# Minibinder variants against glutathione S-transferase

The target is glutathione S-transferase from Pseudomonadota.

Target sequence: MTTLVIGNKALSSWSMRPWVMMRTLGLTFDERLIRLDEPETRASIKDESPSGLVPCLIEEDGTTVWDSLAILEYLNDTRGGVWPEDGALRVHARCASAEMHSGFSSLRGTWPMDLTTEGARLAVPFGVRRDLARIFTLWSEALSRSAGPFLYGEFCGADAMFAPVVTRIKTYGPVAMPKACEDYLETVWTCPAVTEWRAGAAKEIEAGWYPR

Starting binder sequence: MSSLLRQALQVKKNLERMQRHGYDWEEHFDAEYEAVRRNAAELAELVEAEYPDDPEAMRLVRLIRAVLAR

Structure prediction before any mutation:
């Protein structure tokens, strides 16, 4: 059985990416959730994640894939259906995913993922506004080429890579954006895999993992 | 509460959560944590400049700086 080692669903943007992709593909896997805020977390991660990090995908034969984007590429190579079949769409999807993977530090540092909070309605600082403007340009380009409802038609690896951005906007926003981007954001927020992730985060909250 | 004070309260919550048991085993955690620290330091300076005579605002500034000093 394939195992995916992840952190808290309310907090771990990087764990969310392979998780929502694997759920969308209908893959059977063991979810190994390690609480990130416990005294035993270091020992648990060392025991259960060969990379010492989350997320980490582990096959029955011991094959280990530790980077969230590398996990998506591994899944495409071994299961298929992660990237668009159309070559031009696939090039754009991979470029957008790589840019999301490596960039947008103002957004990440100012609006970290936090599903314990919704609708904080914070002012949008310049660095966040600049990063989101680039993201909305990428979304608009993808949607104009594919006709939606996800960035490249059906839910793909690029949508998984951007899903944490959708959660950040829901936590700290709202944010003004083009109508097509607003519709896309709602499509991701309510899609089955993201809805299931959000339900997992709600269970963490109900279990008292985030004291007030 | 002003928008600036709401941002400062939020960044203090984020920073404390990251320090308590952090995400240092998440890929790229160090870069994200340092970005949050820079934002927190900047917001503390902005609050201090805007509300130097407001005891509650200055209490928040001191709390943020104490967390940053850890």

All structures and outcomes here come from computation, not from experiment.

1. Binder Glu26 changes to Asp and Val36 to Met. Glu26, in a loop, hydrogen-bonds to target Ser12 and touches Trp14 and Leu36; Val36, in helix 2, rests on target Gly109. Swapping in the pair is predicted to leave an about equally good binder. Asp26 loses only Leu36, while Met36 adds target Pro112. The starting sequence remains the working design.

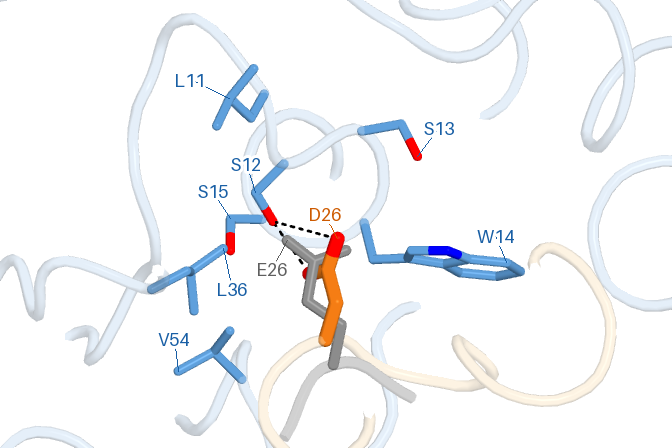
Glu26 to Asp near target Ser12, Trp14 and Leu36, with the old side chain gray, the new one orange and target residues blue. The close-ups each come from a single predicted structure, whose polar contacts are dashed; the text goes by what most predictions agree on, which may be fewer bonds.

2. Binder Gln7, in helix 1, grazes target Ala123 and Pro125 and changes to Phe. The predicted effect is a weaker interaction. No reliable pose emerges, so contacts cannot explain the result, and the edit is dropped.

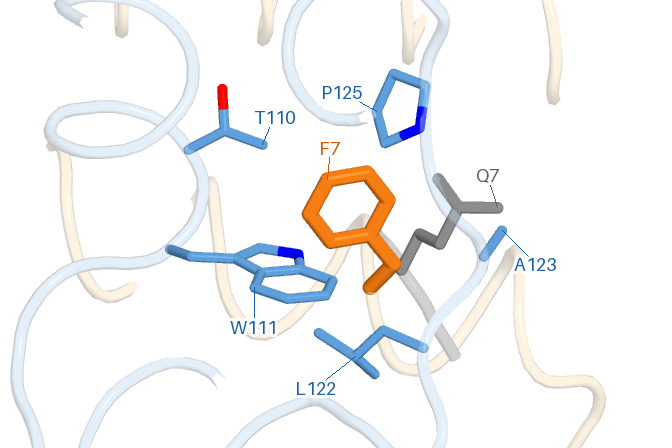
Gln7 to Phe near target Trp111, Ala123 and Pro125.

3. Binder Trp25 changes to Tyr. This loop residue lies against target Leu36, Thr41, Arg42 and Ile45 and shares a backbone hydrogen bond with Val54. The prediction: essentially no change in binding. Tyr keeps all these contacts, suggesting that either aromatic ring serves. Trp25 stays.

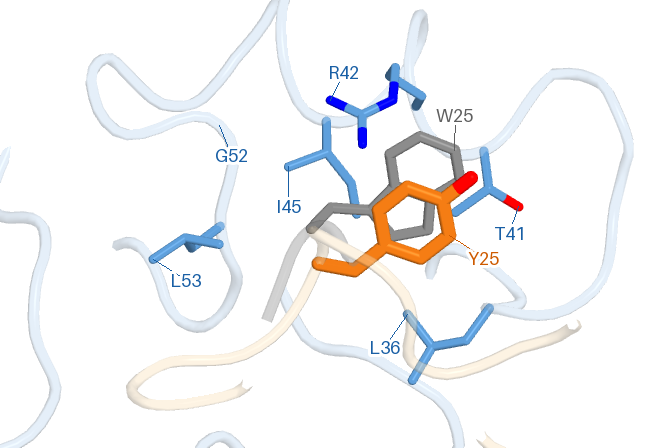
Trp25 to Tyr near target Leu36, Thr41, Arg42 and Ile45.

4. Binder Gln7, with its marginal contacts to target Ala123 and Pro125, changes to Met. Swapping it in is expected to give a far stronger binder. Met7 nestles against target Trp111, Leu122, Ala123 and Pro125, probably because a flexible, nonpolar chain fits this hydrophobic patch. The pose shifts: binder Ser3 gains a backbone hydrogen bond with target Ala123, while binder Arg17 and Glu26 lose polar contacts. This becomes the working design.

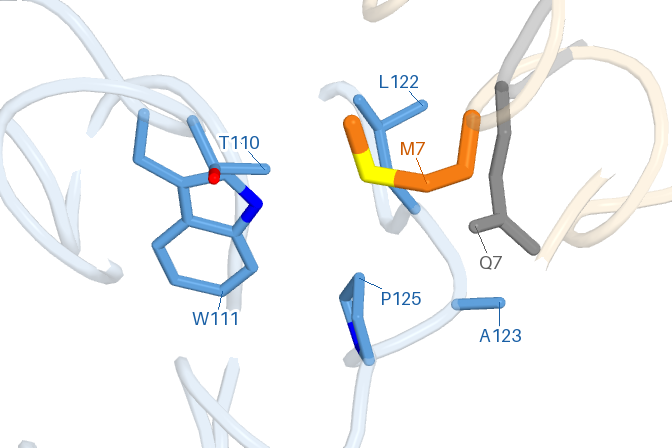
Gln7 to Met near target Trp111, Leu122, Ala123 and Pro125.

5. Binder Ser3, in helix 1, changes to Ile. Besides its backbone bond, Ser3 touches target Leu122 and Ala123. The modelled effect is a greatly weakened interaction. Ile3 retains only the packing against Ala123, the pose moves, and binder Met7 loses target Trp111. The branched side chain may be too bulky for such a close approach. Ser3 stays.

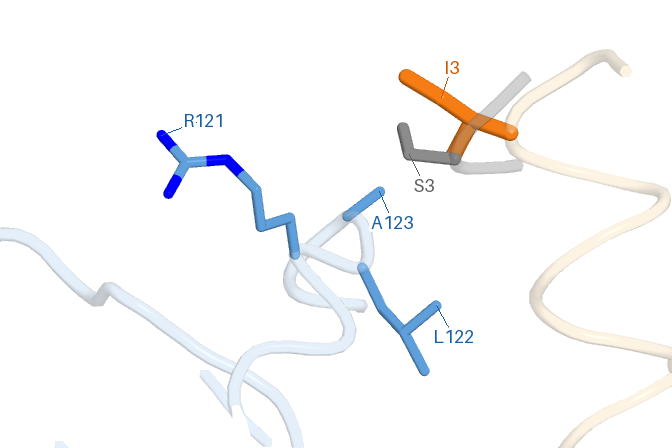
Ser3 to Ile near target Arg121, Leu122 and Ala123.

6. Binder Asn39, in helix 2, changes to Asp. Asn39 hydrogen-bonds to target Ser106 and Thr110 and touches Pro125. The prediction: enhanced binding. Asp39 keeps these contacts and also packs against Thr110; its carboxylate plausibly accepts stronger hydrogen bonds from the two hydroxyls. The edit joins the working design.

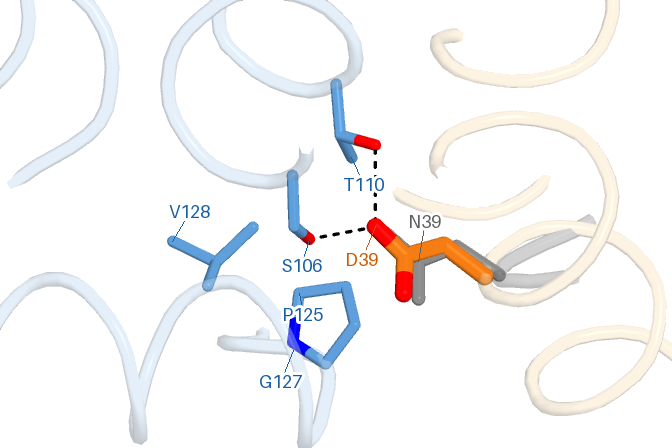
Asn39 to Asp near target Ser106, Thr110 and Pro125.

7. Binder Ser3, against target Leu122 and Ala123, changes to Leu. The swap is predicted to leave a weaker binder. Leu3 preserves the backbone bond but trades target Leu122 for Arg121, and binder Leu4 and Arg6 lose packing contacts. Extra bulk again seems to disturb this end of the helix, and the edit is set aside.

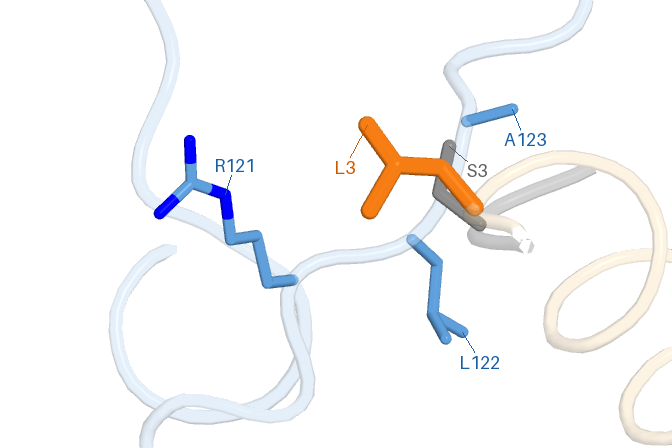
Ser3 to Leu near target Arg121, Leu122 and Ala123.

8. Binder Arg6 changes to Pro and Glu42 to Val. Arg6, in helix 1, hydrogen-bonds to the backbone of target Ala120 and Arg121 and touches Leu122; Glu42, in helix 2, touches target Pro125 and bonds to the Phe126 backbone. Their computed effect is a much weaker interaction. Pro6 only brushes Leu122, Val42 has no stable contact, and binder Ser3 and Asp39 each lose a hydrogen bond. Proline probably distorts the helix, although the edits are not separated. Neither is kept.

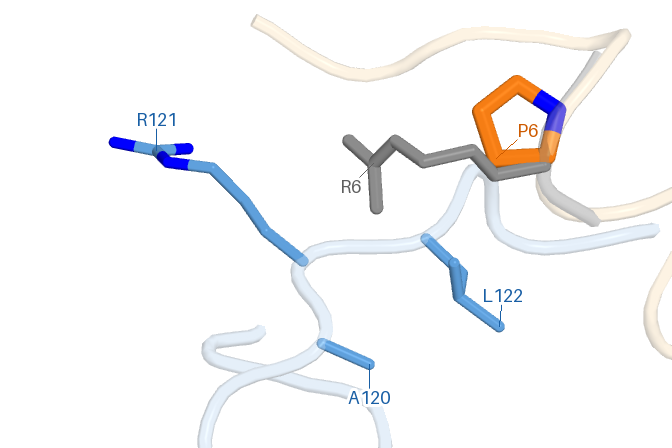
Arg6 to Pro near target Ala120, Arg121 and Leu122.

9. Binder Asp39, bonded to target Ser106 and Thr110, returns to Asn, and binder Arg59, in helix 3 without lasting target contact, changes to Glu. The prediction: sharply reduced binding. Asn39 keeps both hydrogen bonds but loses packing against Thr110, and Glu59 remains unengaged. Design 6 suggests that the reversion contributes, but contacts do not explain any share due to Glu59. Both edits are dropped.

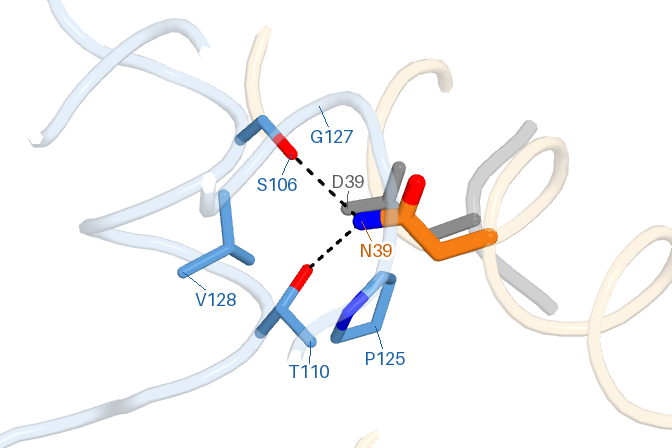
Asp39 to Asn near target Ser106, Thr110 and Pro125.

10. Binder Val11, in helix 1, lightly touches target Thr110 and changes to His. Swapping it in is expected to leave a far weaker binder. The larger, polar ring may not fit, but there is no dependable pose to confirm this. Val11 stays.

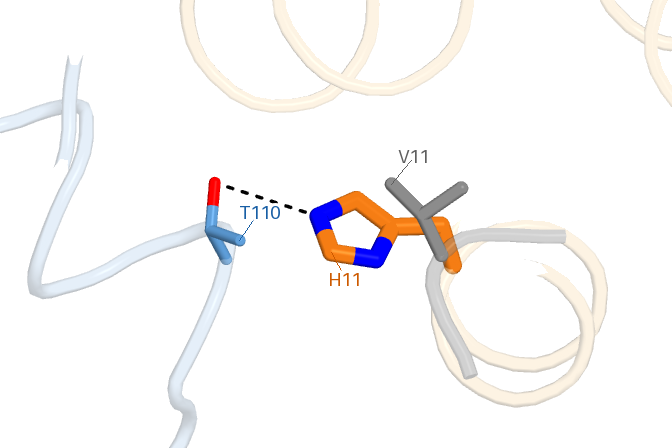
Val11 to His near target Thr110.

11. Binder Met7, seated against target Trp111, Leu122, Ala123 and Pro125, changes to Phe. The predicted effect is a much weaker interaction. Phe7 reaches the same residues plus Thr110, but binder Ser3 loses its backbone bond, and both it and Leu4 lose packing. The rigid ring may prop the helix away from the target, consistent with design 2. Met7 stays.

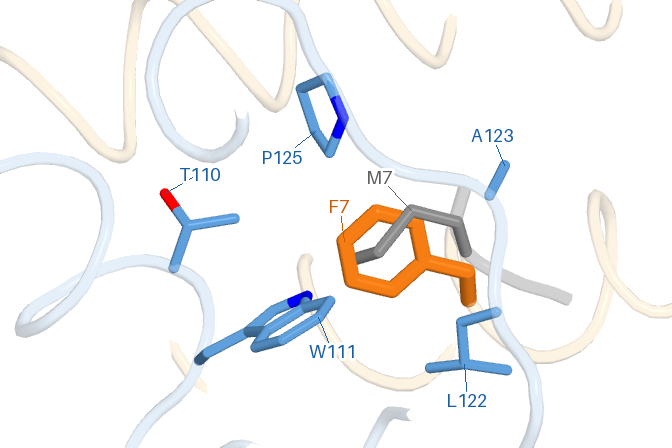
Met7 to Phe near target Thr110, Trp111, Leu122 and Pro125.

12. Binder Glu26 changes to Val and Glu32 to Gln. Glu26 touches target Trp14; Glu32, in helix 2, touches target Ser105 and forms a salt bridge with Arg108. The prediction: binding stays about level. Both replacements keep the packing, and the salt bridge disappears, suggesting that neither charge is essential. The working design is unchanged.

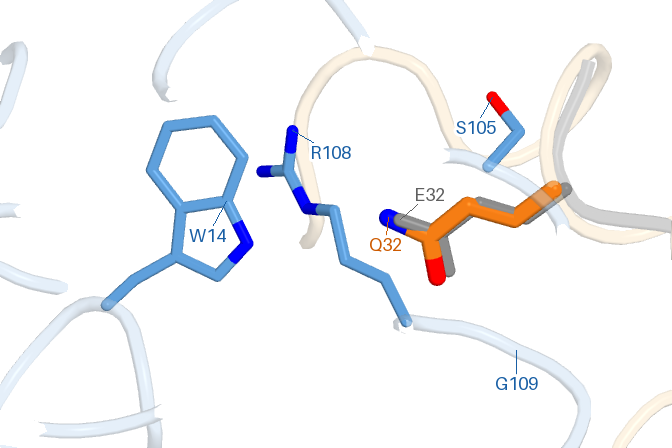
Glu32 to Gln near target Ser105 and Arg108.

13. Binder Asp39, which bridges target Ser106 and Thr110 and touches Pro125, changes to Ser. The swap is modelled to give a weaker binder. Ser39 contacts only Thr110, probably being too short to span both hydroxyls. Asp39 stays.

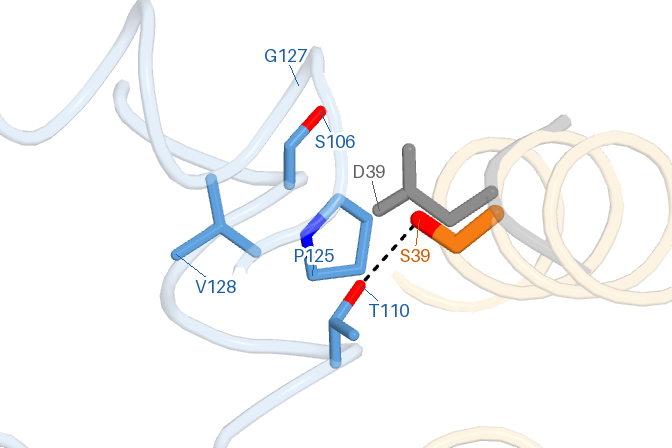
Asp39 to Ser near target Ser106, Thr110 and Pro125.

14. Binder Arg6, bonded to the backbone of target Ala120 and Arg121, changes to Ala. The computed interaction is left much as it was. Ala6 loses both bonds and only skims target Leu122, so those bonds appear dispensable. This supports helix disruption as an explanation for design 8. The edit is not carried forward.

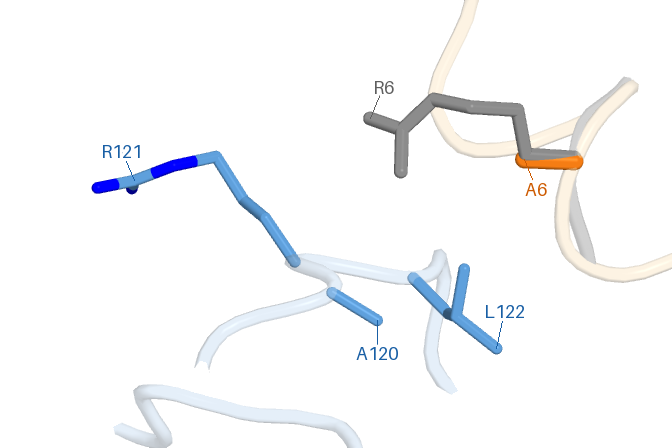
Arg6 to Ala near target Ala120, Arg121 and Leu122.

15. Binder Asp24 changes to Tyr and Glu42 to Trp. Asp24, in the loop, grazes target Arg42 and Leu53; Glu42 meets target Pro125 and the Phe126 backbone. The prediction: little effect on binding. Tyr24 lies against target Thr41 and Arg42, and Trp42 against Pro125 and Phe126. The added packing may merely offset the loss of Glu42's hydrogen bond and of binder Leu43's contact with Pro125. Neither edit is kept.

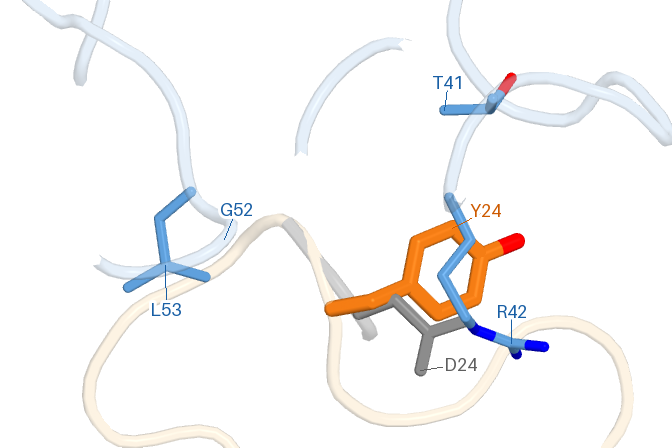
Asp24 to Tyr near target Thr41, Arg42 and Leu53.

16. Binder Glu27 changes to Gly and Glu32 to Val. Glu27, in the loop, touches target Leu53 and sits near the like-charged Asp67; Glu32 pairs with target Arg108. Swapping in both is predicted to give a stronger binder. The Gly27 backbone and binder His28 hydrogen-bond to Arg108, while Val32 rests against target Ser105 and Arg108. Relief of charge repulsion and a more flexible loop are plausible causes, though neither edit is tested alone. Both enter the working design.

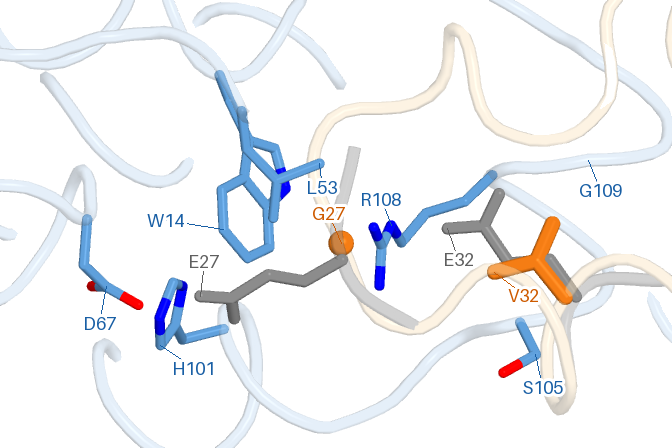
Glu27 to Gly and Glu32 to Val near target Leu53, Asp67, Ser105 and Arg108.

17. Binder Trp25 and Val36 both change to Asn. Trp25 now only brushes target Leu53, and Val36 rests on target Gly109. The modelled effect is a far weaker interaction. Asn25 grazes target Trp14 and Leu53, Asn36 hydrogen-bonds to target Thr110, and binder Gly27 loses its bond to target Arg108. Lost nonpolar packing or a rearranged loop could be responsible, and neither edit can be singled out. Both are dropped.

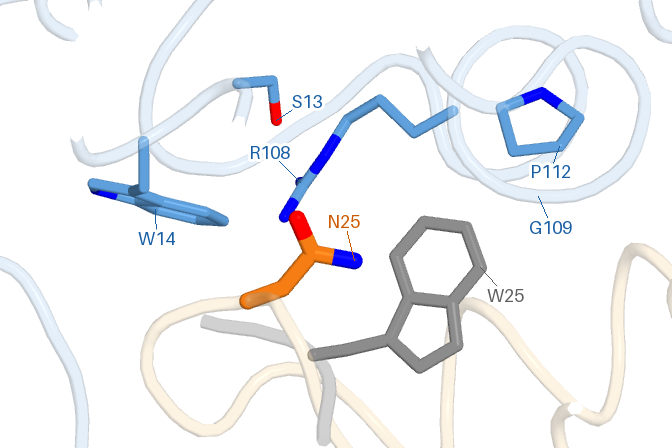
Trp25 to Asn near target Ser13, Trp14 and Arg108.

The best overall is design 16, predicted to bind far better than the start. It carries Gln7 to Met, Glu27 to Gly, Glu32 to Val and Asn39 to Asp.

Final binder sequence: MSSLLRMALQVKKNLERMQRHGYDWEGHFDAVYEAVRRDAAELAELVEAEYPDDPEAMRLVRLIRAVLAR

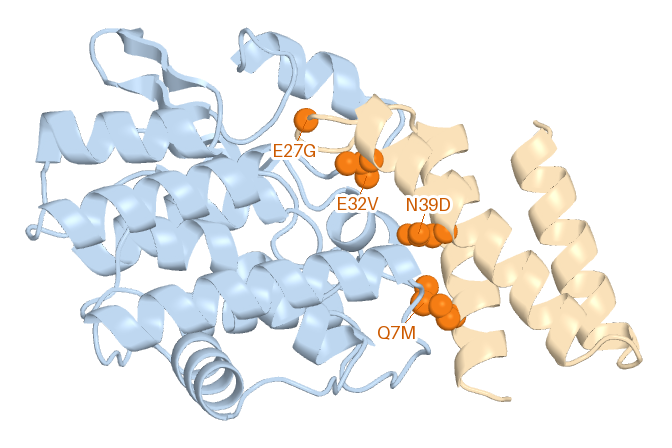
The final complex, with the target pale blue, the binder pale orange and side chains that differ from the start as orange spheres.

Against this target, the predictions favor a flexible, nonpolar Met at binder position 7, against target Trp111, Leu122, Ala123 and Pro125. They favor a small Ser at position 3, where the binder backbone meets target Ala123, and Asp at position 39, spanning the hydroxyls of target Ser106 and Thr110. Binder Gly27 and Val32 are favored as a pair, engaging target Arg108 and removing an acid from beside target Asp67. The binder tolerates Ala at position 6 and, in the starting pose, Tyr at 25, as well as the paired substitutions at 24 and 26.

The predictions disfavor bulky residues at position 3, Phe at 7, His at 11, and Ser or Asn at 39. On the less direct evidence of paired edits, they also argue against Pro at 6 and against placing Asn at both 25 and 36.